Side-chain swaps in a minibinder designed against a viral Holliday junction resolvase

The target is the Holliday junction resolvase of Organic Lake phycodnavirus 1, or possibly one domain of it: MNDTKGECECDFCLDKYYQLLDNSIRNLLSRQEKDVLTYDILDTERSTKNKLMMLKEKQRQMKVGEIWEVVLGNYNGYVNLKIGHDTGLDILSHSKKVAIELKNRTNTDNYSSRKSNLDKLAKFKLANPDYVCIYANINADTEKKTLKGSIKKILHNGVEIEHHIGYKFIKFVLGDDTDMILEFVKNAIDKYI

The starting design is a 63-residue minibinder: SLMTPEELLDFLLWLRKGIKAKDLSEEEREEYVRDWEEFLANGMEDDDDGLYTSEEYDRYFNQ

This is the structural model for those sequences.
């Protein structure tokens, strides 16, 4: 019994992508530790317990953000841009005409930081008007109890930029592979945590 | 094999907000599941087509 025929020969190979994700997630999750023993020893106070919970949540959010960068920035046609790249952006696809500034944490987006990030996207859009330029905040809070998120258009300095939140952003990038990749990511996290 | 809707809910909640399924009331969980199943069944969702300034958007979504 056999139904072999073609093998993956495309520029994007899902098997290689999964190997990259597995290696990246393993490495990210193996670096946890130490910050538990910072300053405070007052175990009898509720503020100390709350402080530790907040520290663990920050650590989780940083690791989740790095996972999203790997998942999205290495998918078919996308690349992660290095720190210090001329655009200052996070993820780019020339083939799909998409430029992304990725905001991984809900609480780090103040007005000055948001304006700076939107300015970078607007500058790129002016030079590359055929691109879709996205300010993506995967973990933005909403009033609704929904995971689907939203995609909305904003006008910044006369330039149209899209604001993507949540699953709709992930689906925009990963397309029909979204749920399969999310399952792989979940299984990799479960394996290494 | 694909995750069940409940497994996907738990995973996305953990990834997005750090919420574990045990921290939700049964009503909250049912609301998330219902909303998610409606999204999958419709396949399409109308996005707002309006354009907002960055300040308007910031107020609208970061309350």
């Amino acid at each position: 019994m056999n139904d072999t025929k073609g093998e993956c020969e495309c520029d994007f190979c899902l098997d290689k992508y999964y190997q990259l994700l597995d290696n990246s997630i393993r490495n990210l999750l193996s670096r946890q530790e130490k910050d538990v023993l910072t300053y405070d020893i007052l175990d009898t106070e509720r503020s100390t317990k709350n402080k530790l919970m907040m520290l663990k949540e920050k650590q989780r959010q940083m690791k989740v953000g790095e996972i999203w960068e790997v998942v999205l920035g290495n998918y078919n046609g996308y690349v992660n841009l290095k720190i210090g790249h001329d655009t200052g952006l996070d993820i780019l696809s020339h083939s799909k005409k998409v430029a992304i500034e990725l905001k991984n944490r809900t609480n780090t987006d103040n007005y000055s930081s948001r304006k700076s990030n939107l300015d970078k996207l607007a500058k790129f859009k002016l030079a590359n008007p055929d691109y879709v330029c996205i300010y993506a905040n995967i973990n933005a809070d909403t009033e609704k109890k929904t995971l689907k998120g939203s995609i909305k258009k904003i006008l910044h300095n006369g330039v149209e930029i899209e604001h993507h939140i949540g699953y709709k952003f992930i689906k925009f990038v990963l397309g029909d592979d979204t749920d399969m990749i999310l399952e792989f990511v979940k299984n990799a996290i479960d394996k290494y945590i | 094999s694909l995750m069940t809707p409940e497994e996907l809910l738990d995973f996305l909640l953990w990834l997005r907000k750090g919420i574990k399924a045990k921290d939700l009331s049964e009503e909250e969980r049912e609301e998330y599941v219902r909303d998610w199943e409606e999204f999958l069944a419709n396949g399409m969702e109308d996005d707002d087509d309006g354009l907002y300034t960055s300040e308007e958007y910031d107020r609208y979504f970061n309350q």

The binder's first helix lies against a largely hydrophobic target surface that includes Val64, Trp68, Leu182 and Ile189. Its first two helices share the target loop around Leu147, while a long loop and a third helix follow the target strand carrying Lys152 and Lys153. All structures and binding effects described here are computed, and none has been measured. Each mutant carries several binder swaps and is compared with the parent sequence, the best design up to that point.

The first mutant is Met3Lys/Leu12Met/Glu31Met/Leu51Phe. In the parent, Met3 rests on target Leu182, Glu183 and Lys186, Leu12 on target Leu147, Glu31 on target Lys145, and Leu51 on target Lys153 and Glu160. The combination is predicted to be harmful. No reliable pose emerges, though a charge at position 3 may suit its partly nonpolar site poorly.

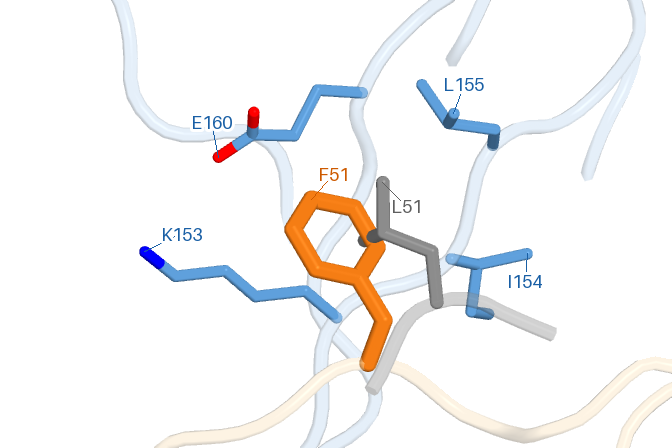
Leu51Phe, with the old side chain gray, the new one orange, and target Lys153, Ile154, Leu155 and Glu160 blue. The close-ups each come from a single predicted structure, whose polar contacts are dashed; the text follows the consensus of the predictions, so the two can differ.

Leu15Trp/Gly18Tyr/Glu31Tyr/Tyr57Trp alters the leucine lying against target Val64 and Trp68, a glycine grazing target Arg60, the glutamate on target Lys145 and the tyrosine hydrogen-bonded to target His163. It is predicted to be very harmful. The binder cannot be placed with confidence, perhaps because large rings at positions 15 and 18 crowd the end of its first helix.

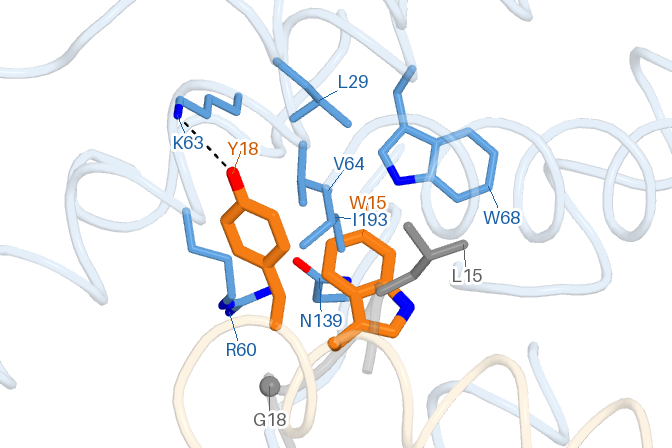
Leu15Trp and Gly18Tyr with target Arg60, Val64 and Trp68.

In Met3Ile/Leu8Tyr/Gly18Phe/Glu45Ile, the methionine on target Leu182 changes along with three residues that only brush target Leu182, Arg60 and Lys168, respectively. The predicted effect is severely harmful. There is no dependable structure to explain it, but light contact need not mean room for a larger side chain.

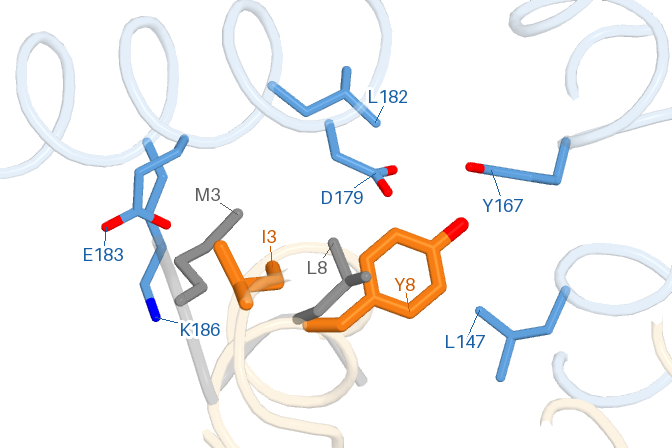
Met3Ile and Leu8Tyr with target Leu182, Glu183 and Lys186.

Leu2His/Phe11Trp/Phe39Gly/Tyr57Asp replaces a leucine skimming target Glu183 and three aromatics: Phe11 on target Leu182, Val185, Lys186 and Ile189, Phe39 on target Lys148 and Tyr167, and Tyr57 on target Ile154 and His163. These swaps are predicted to be harmful, and the pose is uncertain. Glycine probably costs the second helix both packing and stability.

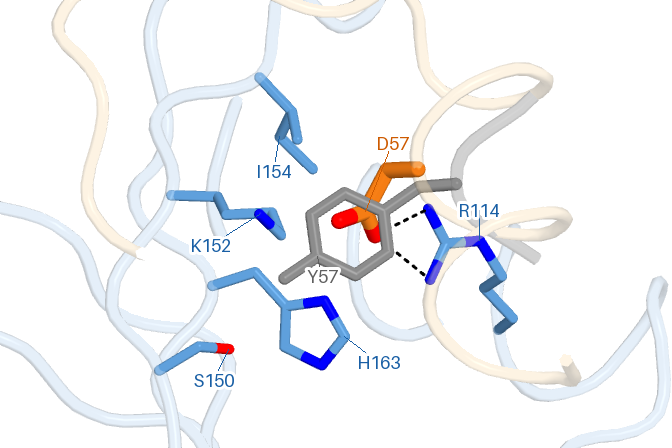
Tyr57Asp with target Arg114, Ile154 and His163.

Leu2Ile/Met3Asn/Phe11His/Phe39Ile changes three residues facing the target helix around Leu182 and Glu183, plus the ring on target Tyr167. The prediction is that this is harmful. No trustworthy complex results, and polar asparagine and histidine may cover that helix less well than methionine and phenylalanine.

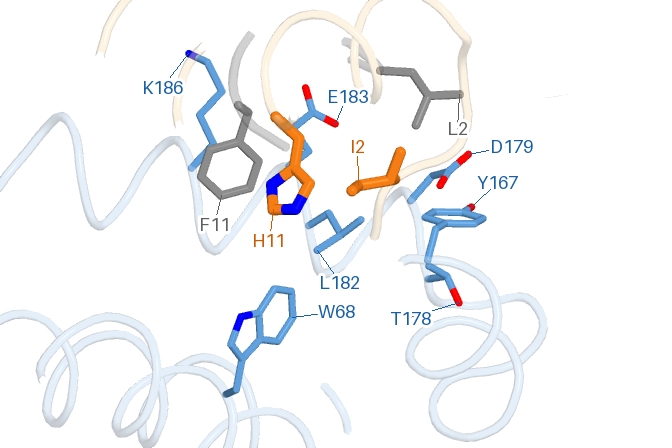
Phe11His and Leu2Ile, laid onto the parent's pose, with target Leu182, Glu183 and Lys186.

With Lys17Leu/Glu28Ala/Glu45Leu/Leu51Asn, the contacts at stake are Lys17's salt bridge to target Asp141 and Leu51's packing against target Lys153 and Glu160, as the glutamates touch little or nothing. The set is predicted to be harmful. Its pose is unresolved, but asparagine may be too polar to replace leucine against the strand.

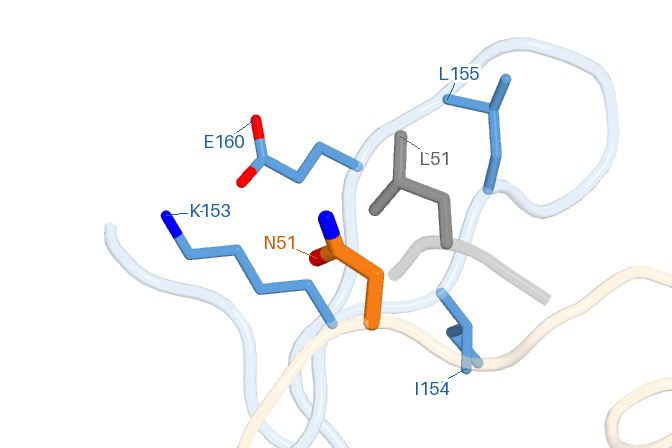
Leu51Asn with target Lys153, Leu155 and Glu160.

Leu8Trp/Glu31Gln/Asp48Pro/Ser54Pro affects residues beside target Leu182 and Lys145, an aspartate paired with target Lys152 and a serine hydrogen-bonded to target His156. A harmful effect is predicted, with no convincing placement. Proline restricts the backbone, so two of them could keep the binder loop from following the strand.

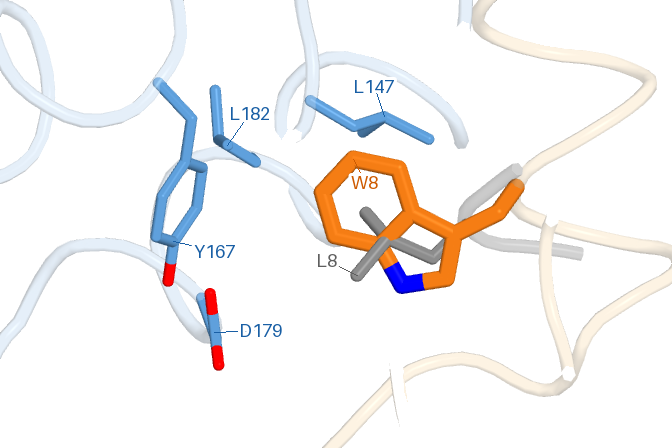
Leu8Trp with target Leu147, Tyr167 and Leu182.

Met3Ala/Phe11Leu/Lys17Met/Phe61Trp swaps two residues lying on target Leu182 and Lys186, the partner of target Asp141, and the ring against target Lys152 and Ile165. Together they are predicted to be harmful. The geometry is in doubt, although smaller side chains at positions 3 and 11 would plausibly bury less of the target helix.

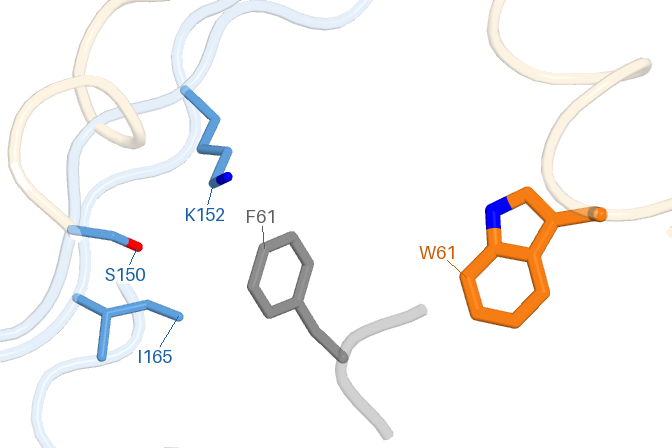
Phe61Trp, laid onto the parent's pose, with target Ser150, Lys152 and Ile165.

In Leu2His/Leu15Tyr/Gly50Glu/Tyr52Thr, the original Leu2 and Gly50 make only glancing contact, whereas Leu15 meets target Val64 and Trp68 and Tyr52 pairs its backbone with target Lys153 and Leu155. The change is predicted to be very harmful. No firm pose is found, and one possible cause is a hydroxyl forced into the hydrophobic site of Leu15.

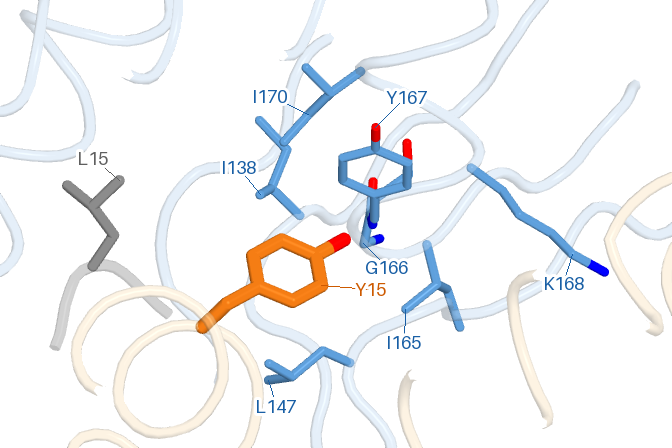
Leu15Tyr, laid onto the parent's pose, with target Ile138, Tyr167 and Ile170.

Trp14Ile/Asp47Lys/Leu51His/Phe61Asp replaces the tryptophan on target Arg60 and Ile189, the aspartate paired with target Lys168, and the residues resting on target Lys153 and Lys152. It is predicted to be strongly harmful, and leaves the binder's position undefined. Loss of the indole ring and repulsion between binder Lys47 and target Lys168 are both plausible causes.

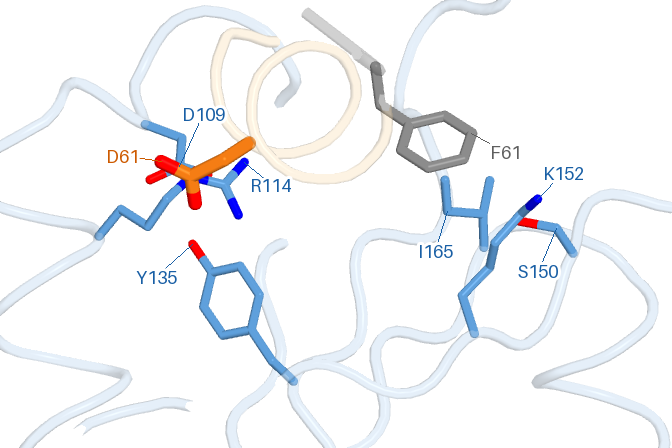
Phe61Asp, laid onto the parent's pose, with target Arg114, Lys152 and Ile165.

Leu15Val/Tyr32Val/Asp35Lys/Ser54Gly involves the leucine on target Trp68, the tyrosine along target Lys145 to Leu147, the aspartate bonded to target Thr146 and Lys148, and the serine on target His156. The predicted result is very harmful. With no credible pose the reason is conjecture: the valines may reach too little of the surface, and binder Lys35 would face a positive target loop.

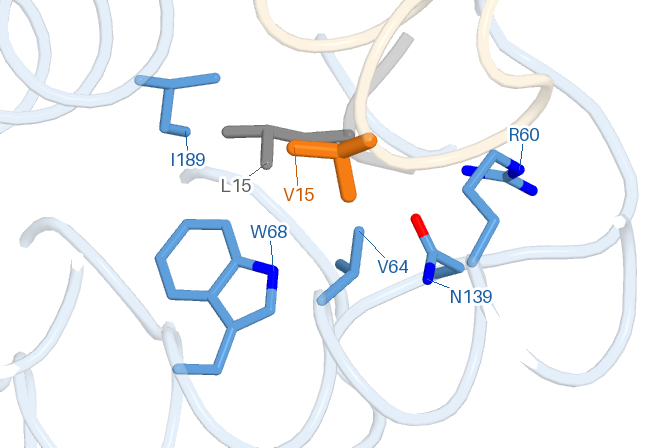
Leu15Val with target Arg60, Val64 and Trp68.

Arg16Met/Leu51Ile/Tyr57Glu/Asp58Glu replaces an arginine hydrogen-bonded to the backbone of target Ala140, Thr146 and Leu147. It also changes the leucine on target Lys153, the tyrosine on target Ile154 and His163, and the aspartate paired with target Arg114. The set is predicted to be very helpful, and this mutant succeeds the starting design as the parent sequence.

Binder Met16 now lies against target Ile138 and Gly166, Ile51 stays on target Lys153, Glu57 touches target Ile154, and Glu58 has no steady partner. Binder Lys17 exchanges its salt bridge for a hydrogen bond to the backbone of target Ala140. A flexible nonpolar side chain may suit the surface near target Ile138 better than a charged one, though no swap can be credited alone.

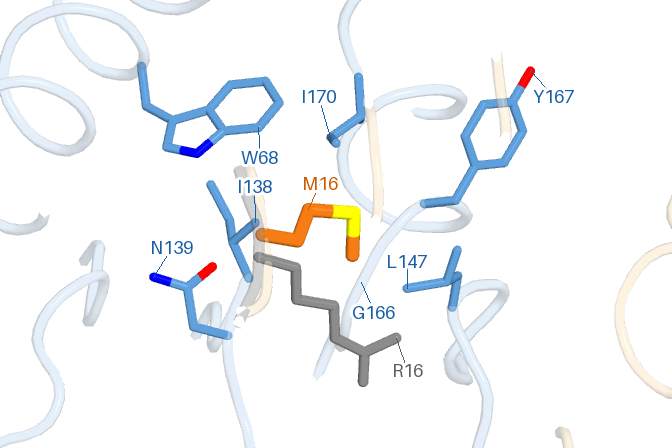
Arg16Met with target Ile138, Asn139, Leu147 and Gly166.

Leu13Phe/Tyr32Phe/Asp49Glu/Asn62Asp changes two residues on the target's Leu147 loop, one grazing target Ile151 and one with no lasting contact. Against the new parent it is predicted to be very harmful. No reliable complex shows why, but the packing around target Leu147 may not tolerate an added ring or a missing hydroxyl.

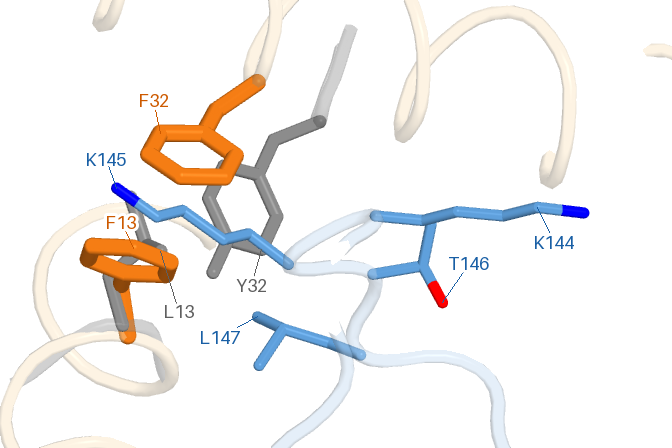
Tyr32Phe and Leu13Phe with target Lys145, Thr146 and Leu147.

In Leu9Val/Lys17Glu/Trp36Phe/Glu45Lys, the first three original residues all touch target Leu147. Lys17 also bonds to target Ala140 and Trp36 reaches target Lys148 and Tyr167, while Glu45 has no stable partner. The swaps are predicted to be helpful, and all four enter the parent sequence.

Binder Glu17 keeps the bond to the backbone of target Ala140 and settles against that residue and target Asn139. Val9 retains target Leu147, Phe36 retains target Tyr167, and Lys45 stays free. Binder Leu12 and Trp14 regain contact with target Leu147 and Ile189, respectively, which suggests that trimming two hydrophobic side chains lets the first helix seat more closely.

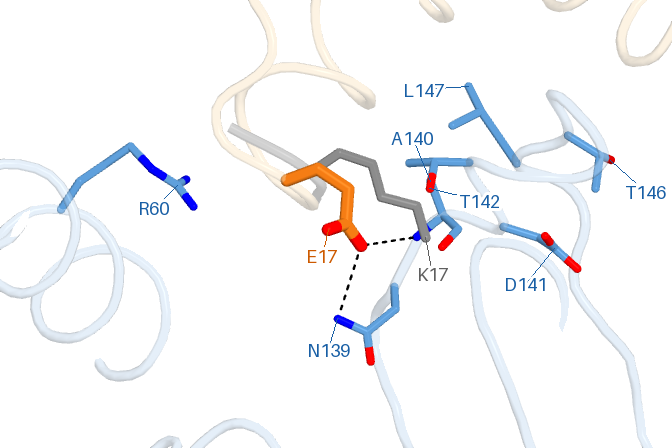
Lys17Glu with target Asn139, Ala140, Asp141 and Thr142.

Glu26Pro/Glu31Leu/Tyr60Glu/Phe61Tyr alters two residues without steady contacts, along with Glu31 on target Lys145 and Phe61, which in this parent lies among target Arg114, Leu118, Tyr135, Ile154 and His163. A helpful effect is predicted, and the mutant becomes the parent sequence.

Binder Leu31 stays on target Lys145, while Tyr61 only skims the target. The backbone pairing with target Lys153 passes from binder Gly50 to Ile51, and Phe36 reaches target Leu147. These contacts do not clearly explain the gain, since position 61 loses packing. Leucine may suit the aliphatic stem of the target lysine, and proline may steady the start of the second helix.

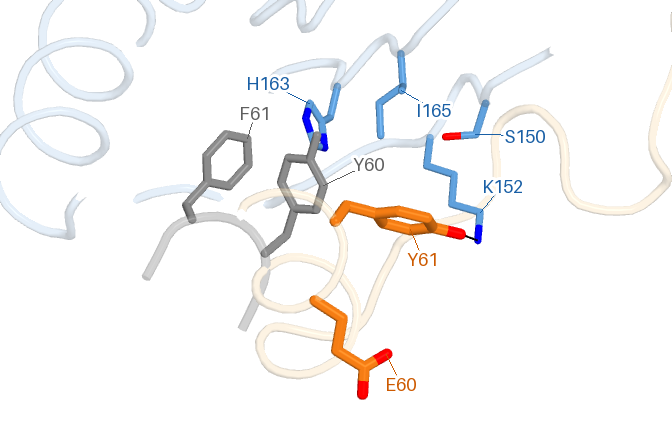
Phe61Tyr and Tyr60Glu, with the old binder laid onto the new pose, beside target Lys152, His163 and Ile165.

Met3Glu/Leu15Phe/Met16Tyr/Asp49Trp replaces the residues on target Leu182, Trp68 and Ile138, respectively, and an aspartate now paired with target Lys168. It is predicted to be harmful. Both new rings at positions 15 and 16 spread further, Phe15 to target Ile67, Val185 and Ile189 and Tyr16 to target Trp68, Leu147 and Ile170, but binder Glu3 and Trp49 hold no steady contact. Those losses may outweigh the added packing, or the rings may fit with strain.

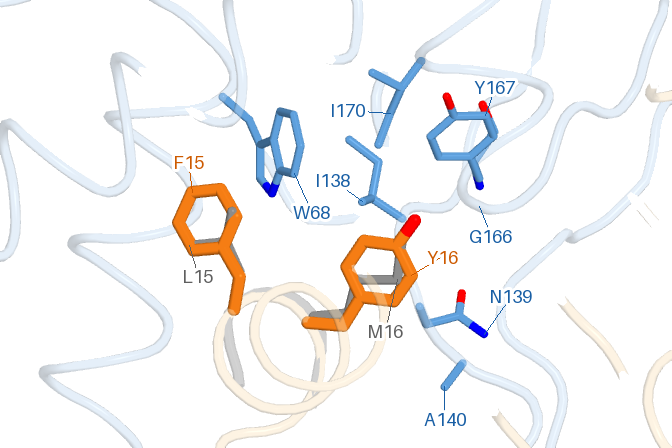
Met16Tyr and Leu15Phe with target Trp68, Ile138, Tyr167 and Ile170.

Met3Tyr/Leu12Met/Trp14Gly/Met44Glu changes Met3 on target Leu182, Glu183 and Lys186, Leu12 among target Leu147, Tyr167 and Leu182, Trp14 on target Arg60 and Ile189, and Met44 on target Lys171. The swaps are predicted to be very harmful. Tyr3 loses target Leu182, Met12 loses target Tyr167, and Glu44 has no lasting contact. Gly14 hardly reaches target Arg60, and binder Leu15 loses its backbone bond to that arginine, so removing the tryptophan probably loosens this end of the helix.

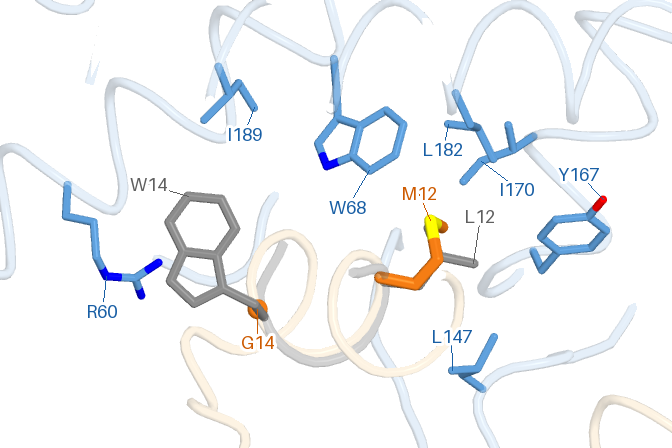
Leu12Met and Trp14Gly with target Arg60, Leu147, Leu182 and Ile189.

The best design combines Arg16Met/Leu51Ile/Tyr57Glu/Asp58Glu, Leu9Val/Lys17Glu/Trp36Phe/Glu45Lys and Glu26Pro/Glu31Leu/Tyr60Glu/Phe61Tyr. It is predicted to be far better than the start, and its interface is modelled with confidence.

Its sequence is: SLMTPEELVDFLLWLMEGIKAKDLSPEERELYVRDFEEFLANGMKDDDDGIYTSEEEEREYNQ

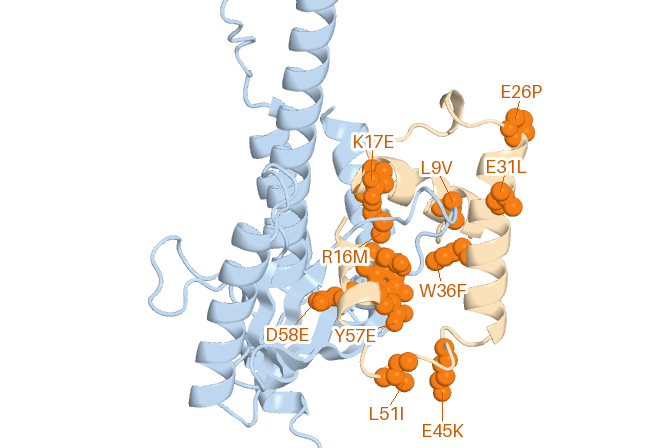
The final complex, with the target pale blue, the binder pale orange and the side chains that differ from the start as orange spheres.

Against this target, the predictions favor a hydrophobic face at the binder's amino end: Met3 and Phe11 along the target helix bearing Leu182, Trp14 on target Ile189, Leu15 on target Val64 and Trp68, and Met16 on target Ile138. They favor surrounding target Leu147 with moderately sized nonpolar residues, here Val9, Leu12, Leu13 and Phe36, with Phe39 nearby on target Tyr167. Acidic side chains suit the basic surroundings. In the final model, binder Glu17 pairs with target Arg105, Glu28 with target Lys145, Asp46 and Asp49 with target Lys168, Asp48 and Glu57 with target Lys152, and Glu58 with target Arg114. Binder Asp35 hydrogen-bonds to target Thr146, and the backbone at positions 50, 51 and 53 pairs with the target strand.

The predictions disfavor mutants that replace Met3, Phe11 or Trp14, enlarge or shrink Leu15, put rings at binder positions 8 or 18, turn Asp35 or Asp47 into lysine, or place prolines in the strand-binding loop. Because every swap comes with others, these preferences are firmest where different replacements point the same way, as at binder positions 3, 11, 14 and 15.